The target is an EfeO-type cupredoxin-like domain-containing protein from Pseudomonadota: MQFRITRLPIALVLASCAAMAQSATDNSFELTVQNHKFTPAPLTVPADTKIKITLHNQDQTTAEFTSDDIKGGKLVAGGKTASFFIGPLKAGTYEFYDEYHEDASKTQLIAK

The starting design is a 64-residue minibinder: SVLEYAEENYMQYAPDEELEGLLAQAQAALAAGPETEEERERLEEMIESIRLIRERDAEKRARA

The two are predicted to dock like this:
């Protein structure tokens, strides 16, 4: 018997995969919030380039990376981890905090 | 796509009506069957992020 095939793949998949691969960067930094405090403090990152921050929320409640000077951020549920991008930032010192616990969490990011 | 929008825009600053639309688009994309596990994970993270933002914003409105 002859098997009639409607083959069908999707040639388009190739283009999509290539585009997705281009979005990865090497400038990744980890940040942890626990007891409403960020670690490391301060966080040092390179200036003048877009960076990825991975935020590990070790508290039970939602935490947020918030800054009056840095555009970007992320809300992360208790016990979860998520990533986001910031920058490029000019060399300098910036403040950030957890909007839910501003006074306890406020710290600095140093771009250099 | 809805993931490209999320990468190019800051959802934490968006009005709630925009977030509601983005949530619906991300949920529809997830239901349609993402082609890769990476895409599924990004959609699931986006959905969770939108829900958290909407909850924060609702709490702020309740304080006003």

The site combines the target's strand residues Glu64 to Thr66, Lys74 to Val76, Lys80 and Ala82 with its loop residues Thr62, Lys71 to Gly73, Ala77, Glu99 and Tyr100. The binder meets it with its third helix and a loop holding positions 10 to 13. All structures and outcomes here are computed rather than measured, so read every effect on binding as a prediction. Each step mutates the best design so far, called the parent, and is compared with it.

What happens with Tyr10Phe + Glu45Gln? The binder's Tyr10 rests against the target's Lys71 and Gly72, while its Glu45 forms a salt bridge with Lys74 and touches Ala82. The pair ranks lower, and no reliable complex emerges. A hydroxyl and a negative charge disappear together, so neither can be blamed alone.

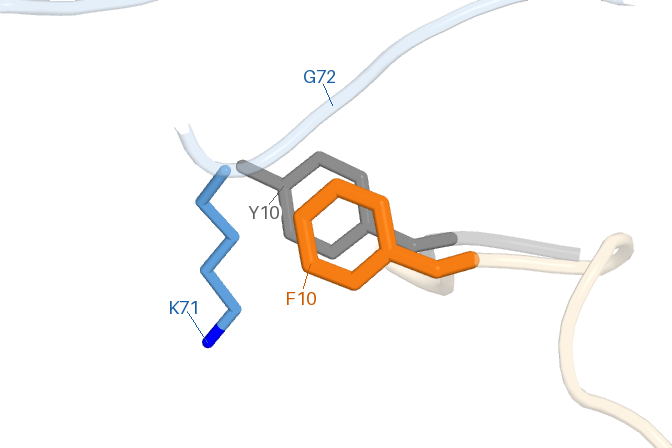
Tyr10Phe near Lys71 and Gly72, with the old side chain gray, the new one orange and target residues blue. Here and below, any dashes link polar atoms that lie close in one sampled model; the text goes by what most predictions agree on, which may be fewer bonds.

Does Tyr10Asn, which removes the ring lying on the target's Lys71 and Gly72, make a difference? It is predicted to be harmless, and the parent stays. Asn10 still touches Gly72. The binder's Tyr13 loses its hydrogen bond to the Gly72 backbone, but Gln12 gains one to the Phe65 backbone, so the changes may offset each other.

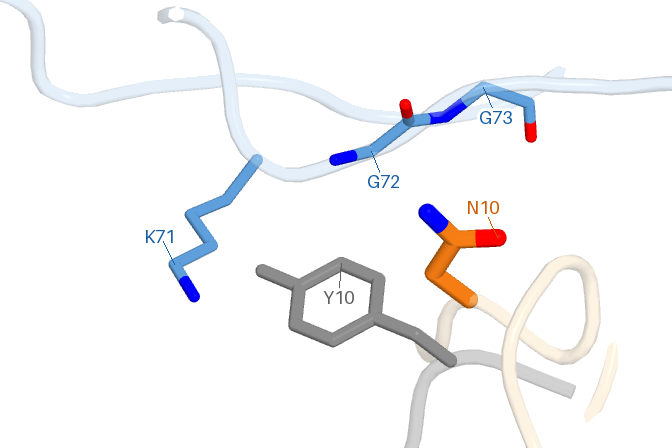
Tyr10Asn with the target's Lys71, Gly72 and Gly73.

How does Arg42Gly + Arg56Met fare? The binder's Arg42 has no lasting contact, whereas Arg56 lies against the target's Glu64, Leu75 and Tyr100 and pairs its charge with Glu64. Predicted binding is much weaker, with no dependable placement. Methionine cannot form that salt bridge and glycine may loosen the helix; either could contribute.

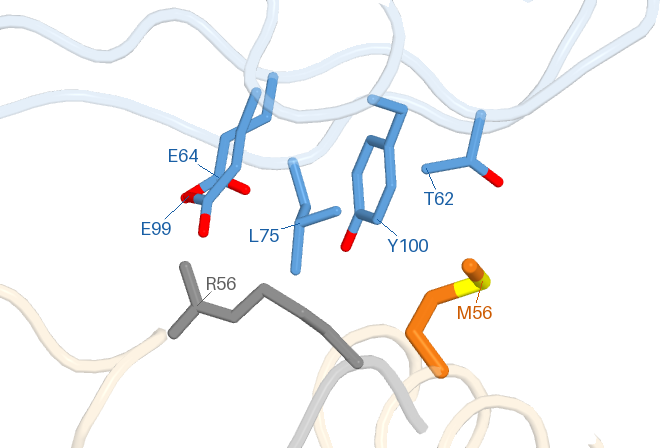
Arg56Met with the target's Thr62, Glu64, Leu75, Glu99 and Tyr100.

What about Gln12Met, where the loop's glutamine hydrogen-bonds to the backbone of the target's Gly72? The variant is superior by the score and becomes the parent. Met12 lies along Gly73, Lys74 and Leu75. A flexible, nonpolar side chain covering this stretch seems worth more than the hydrogen bond it replaces.

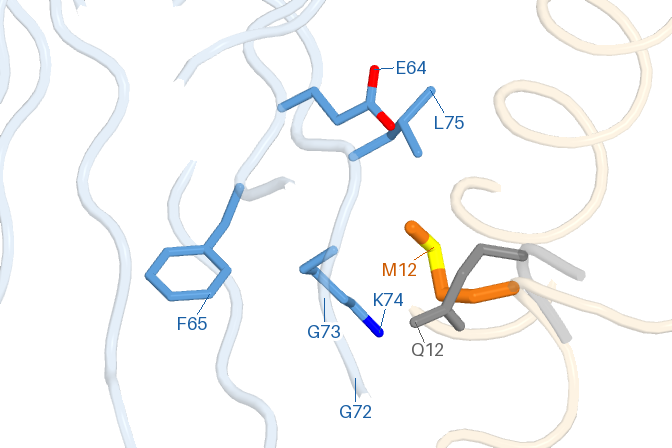
Gln12Met with the target's Glu64, Phe65 and Gly72 to Leu75.

Where does Met12Gln + Arg56Trp lead? Met12 covers the target's Gly73 to Leu75, and Arg56 touches Leu75 and forms its salt bridge with Glu64. This variant ranks far lower and has no trustworthy pose. It gives back the methionine's gain, and the bulky, uncharged tryptophan probably adds to the damage.

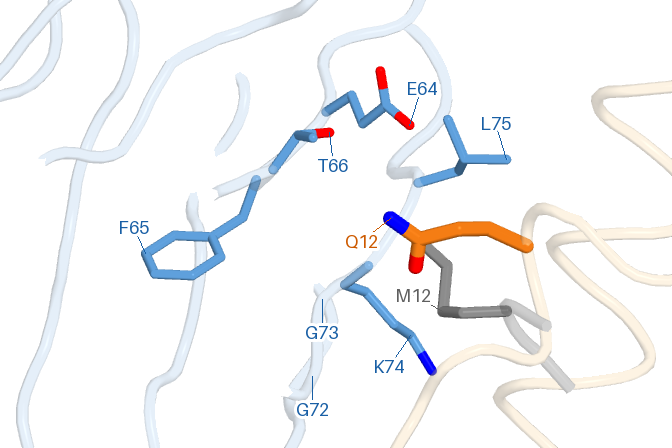
Met12Gln with the target's Glu64 to Thr66 and Gly72 to Leu75.

What does Glu45Tyr do to a position that pairs with the target's Lys74 and touches Ala82? It is predicted to be very harmful, leaving the binder without a settled position. Tyrosine offers the lysine no negative charge, and its ring may be hard to accommodate.

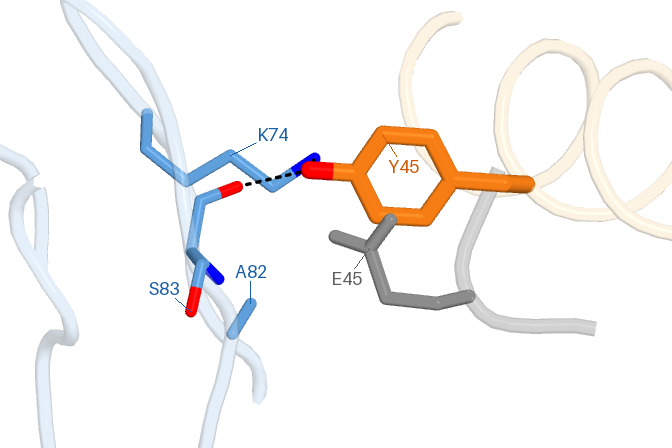
Glu45Tyr with the target's Lys74, Ala82 and Ser83.

How much does Ser49Ala matter, given that the serine hydrogen-bonds to the target's Lys74? Predicted binding is far weaker, and the complex becomes uncertain. Alanine suits a helix and differs only by a hydroxyl, so that hydrogen bond is likely an important anchor.

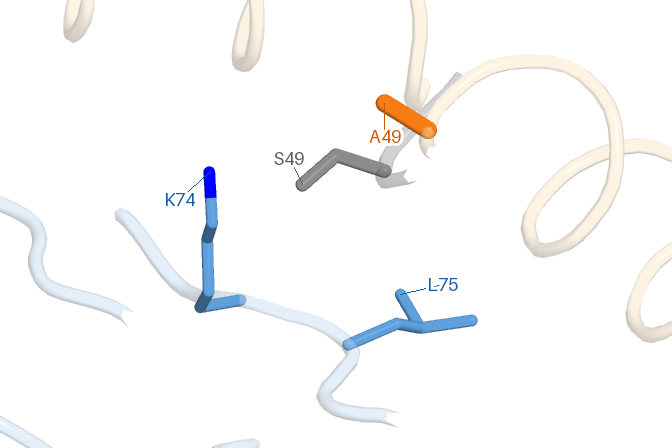
Ser49Ala with the target's Lys74 and Leu75.

What follows from Glu45Gly, which removes the side chain that meets the target's Lys74 and Ala82? The design is inferior by the score. Gly45 only grazes Lys74. The missing salt bridge is a likely cause, and glycine's flexibility may also cost the helix some stability.

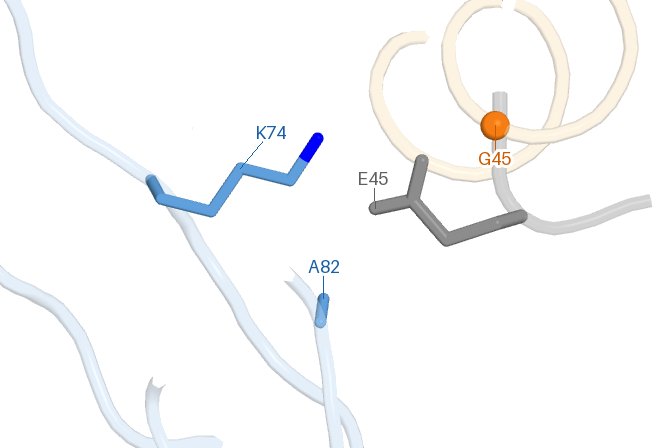
Glu45Gly with the target's Lys74 and Ala82.

Is Ile53Ala noticeable when the isoleucine only brushes the target's Leu75? It ranks lower, and no convincing pose is found. So faint a contact does not explain the result, though isoleucine may support neighboring side chains or the binder's own fold.

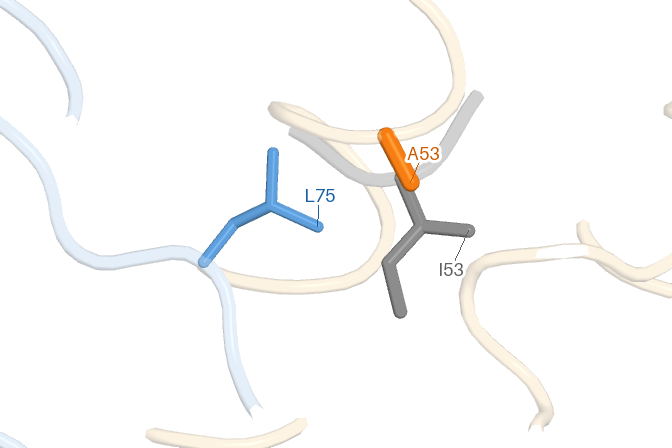
Ile53Ala with the target's Leu75.

What of Glu45Gln alone, which keeps the shape of the residue meeting the target's Lys74 and Ala82 but neutralizes it? The mutation is predicted to be harmful. Gln45 holds no stable contact, although the binder's Ile53 now settles on Leu75. With size nearly unchanged, the evidence points to the negative charge.

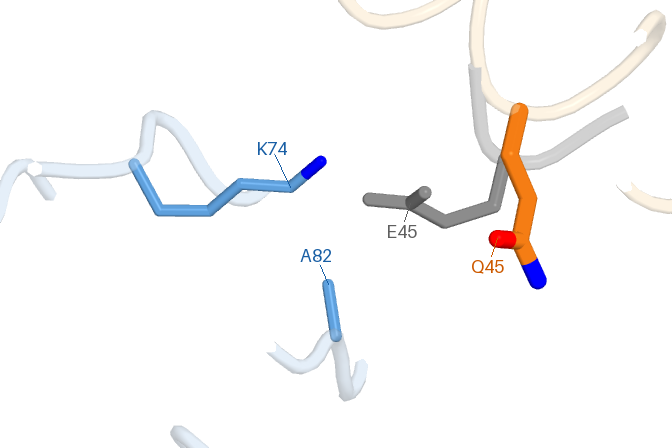
Glu45Gln with the target's Lys74 and Ala82.

How does the interface respond to Met12Pro + Leu52Met? Met12 lies on the target's Gly73 to Leu75, and Leu52 on Leu75, Val76 and Ala77. The result is far inferior by the score, with no credible docking. Proline may distort the loop, and methionine may fit less snugly than leucine, but their effects cannot be separated.

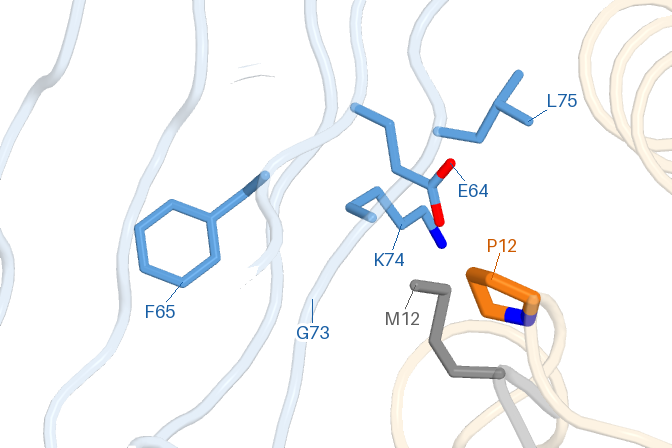
Met12Pro with the target's Glu64, Phe65 and Gly73 to Leu75.

What comes of Glu45Asp + Arg56Val? The binder's Glu45 pairs with the target's Lys74 and touches Ala82, while Arg56 pairs with Glu64 and touches Leu75. Predicted binding is much weaker, and the pose is unresolved. Aspartate keeps its charge whereas valine loses both charge and reach, making position 56 the likelier, though unproven, cause.

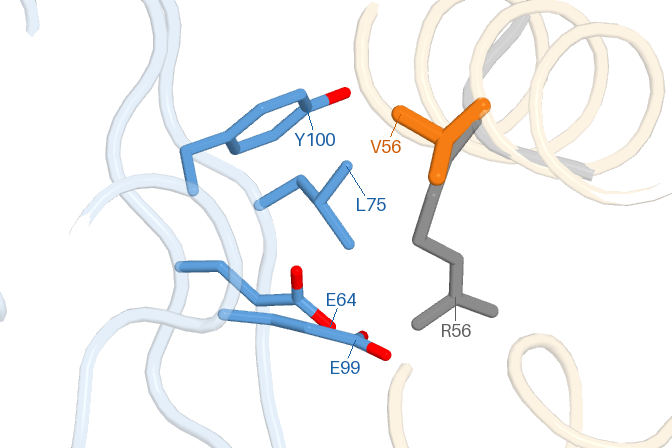
Arg56Val, with the variant laid onto the earlier design's pose, beside the target's Glu64, Leu75, Glu99 and Tyr100.

And Glu59Trp, at a helix position that scarcely reaches the target's Tyr100? It ranks far higher and becomes the parent. Trp59 presses against Glu99 and Tyr100, while the binder's Ile53 gains packing on Leu75, and Lys60 on Glu99. The broad ring probably covers surface that glutamate left open, and the swap also removes a negative charge near Glu99.

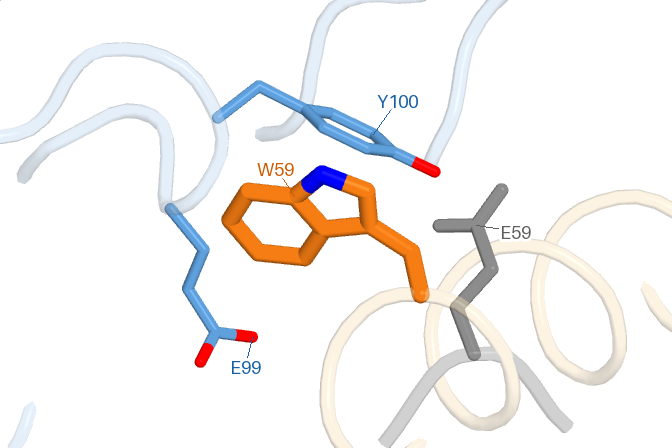
Glu59Trp with the target's Glu99 and Tyr100.

What does Tyr10Asn + Glu45Asp bring? In this parent, Tyr10 has no persistent contact and Glu45 pairs with the target's Lys74. The combination is predicted to be helpful and is carried forward. Asp45 keeps the salt bridge, and Asn10 lightly touches Lys71 and Gly72. The binder shifts, and its Tyr13 trades a hydrogen bond to the Gly72 backbone for bonds to Thr66 and Glu99. That new seating may explain the gain, but neither mutation can claim it alone.

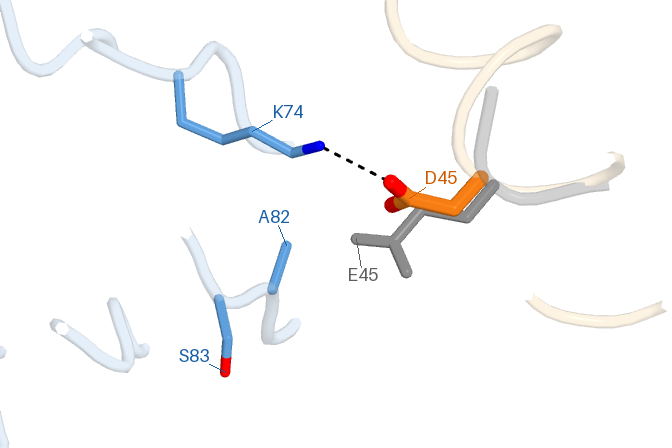
Glu45Asp with the target's Lys74, Ala82 and Ser83.

What is the effect of Leu52Ser, where leucine sits on the target's Leu75 and Val76? Predicted binding is far weaker. Ser52 reaches only Leu75, and the binder's Ile53 loses its packing there. Tyr13 leaves Thr66 and Glu99 for the Ser67 backbone. A small polar residue apparently covers this hydrophobic patch poorly, with effects that spread to the loop.

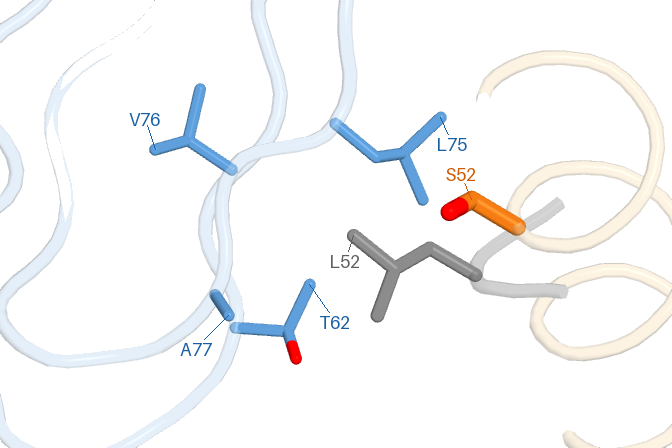
Leu52Ser with the target's Thr62, Leu75, Val76 and Ala77.

Does Glu55Ala change things, when the glutamate just skims the target's Tyr100? It ranks about level, so the parent is kept. Ala55 is similarly marginal, and a new salt bridge between the binder's Glu48 and the target's Lys80 brings no evident advantage. Position 55 seems peripheral.

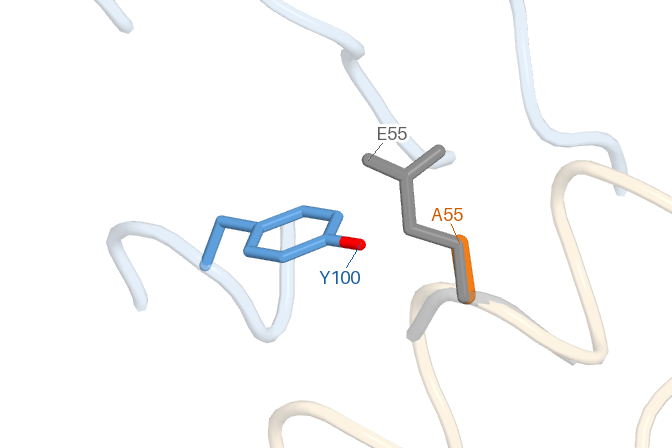
Glu55Ala with the target's Tyr100.

How does Met12Arg + Trp59Glu compare? Met12 now touches the target's Glu64 as well as Gly73 to Leu75, and Trp59 covers Glu99 and Tyr100. The pair is predicted to be very harmful. Arg12 forms a salt bridge with Glu64, hydrogen-bonds to the Gly72 backbone and touches Gly73 and Leu75, but Glu59 hardly reaches Tyr100. The binder also loses Tyr13's hydrogen bonds to Thr66 and Glu99 and the backbone hydrogen bond between Arg56 and Tyr100. Given tryptophan's earlier gain, its removal probably accounts for much of the drop, leaving arginine's own effect unknown.

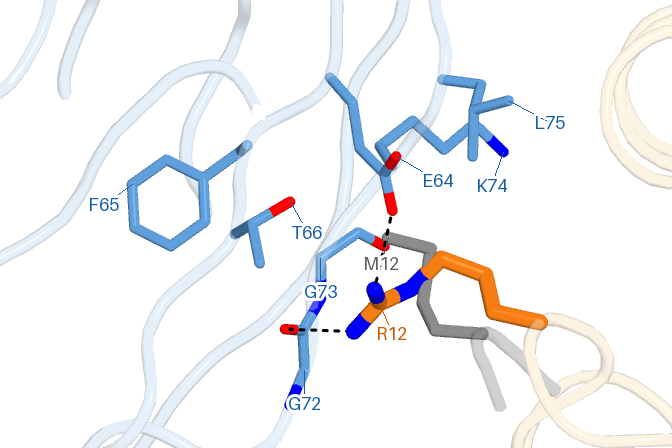
Met12Arg with the target's Glu64 to Thr66 and Gly72 to Leu75.

The best design overall carries Tyr10Asn + Gln12Met + Glu45Asp + Glu59Trp, ranks far higher than the start and has a confidently predicted interface: SVLEYAEENNMMYAPDEELEGLLAQAQAALAAGPETEEERERLEDMIESIRLIRERDAWKRARA

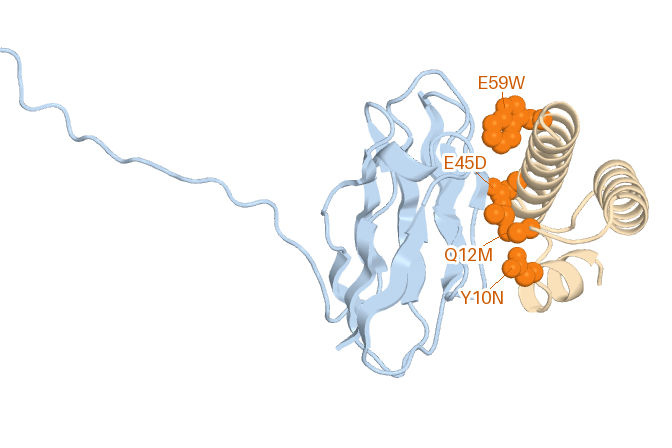
The final complex, with the target pale blue, the binder pale orange and side chains that differ from the start as orange spheres.

The predictions favor a binder that covers the target's hydrophobic surface and matches the charges around it. Leu75 is central, met by the binder's Met12, Leu52, Ile53 and Arg56, with Leu52 also covering Val76. Keep sizable nonpolar side chains at 12, 52 and 53. The target's Lys74 favors an acid at binder position 45, glutamate or aspartate, together with the hydroxyl of Ser49.

Around the target's Glu64, Glu99 and Tyr100, the models favor a large aromatic ring at 59 among positive charges. Arg56 pairs with both glutamates and Lys60 with Glu99, while Tyr13 hydrogen-bonds to Thr66 and Glu99. These roles are less firmly established, since Arg56 was only changed alongside other mutations, and Tyr13 and Lys60 were never changed.

Positions 10 and 55 appear more tolerant. The predictions argue against neutralizing 45, removing the hydroxyl at 49, shrinking 52 or 53, returning 59 to glutamate and, more tentatively, giving up the arginine at 56.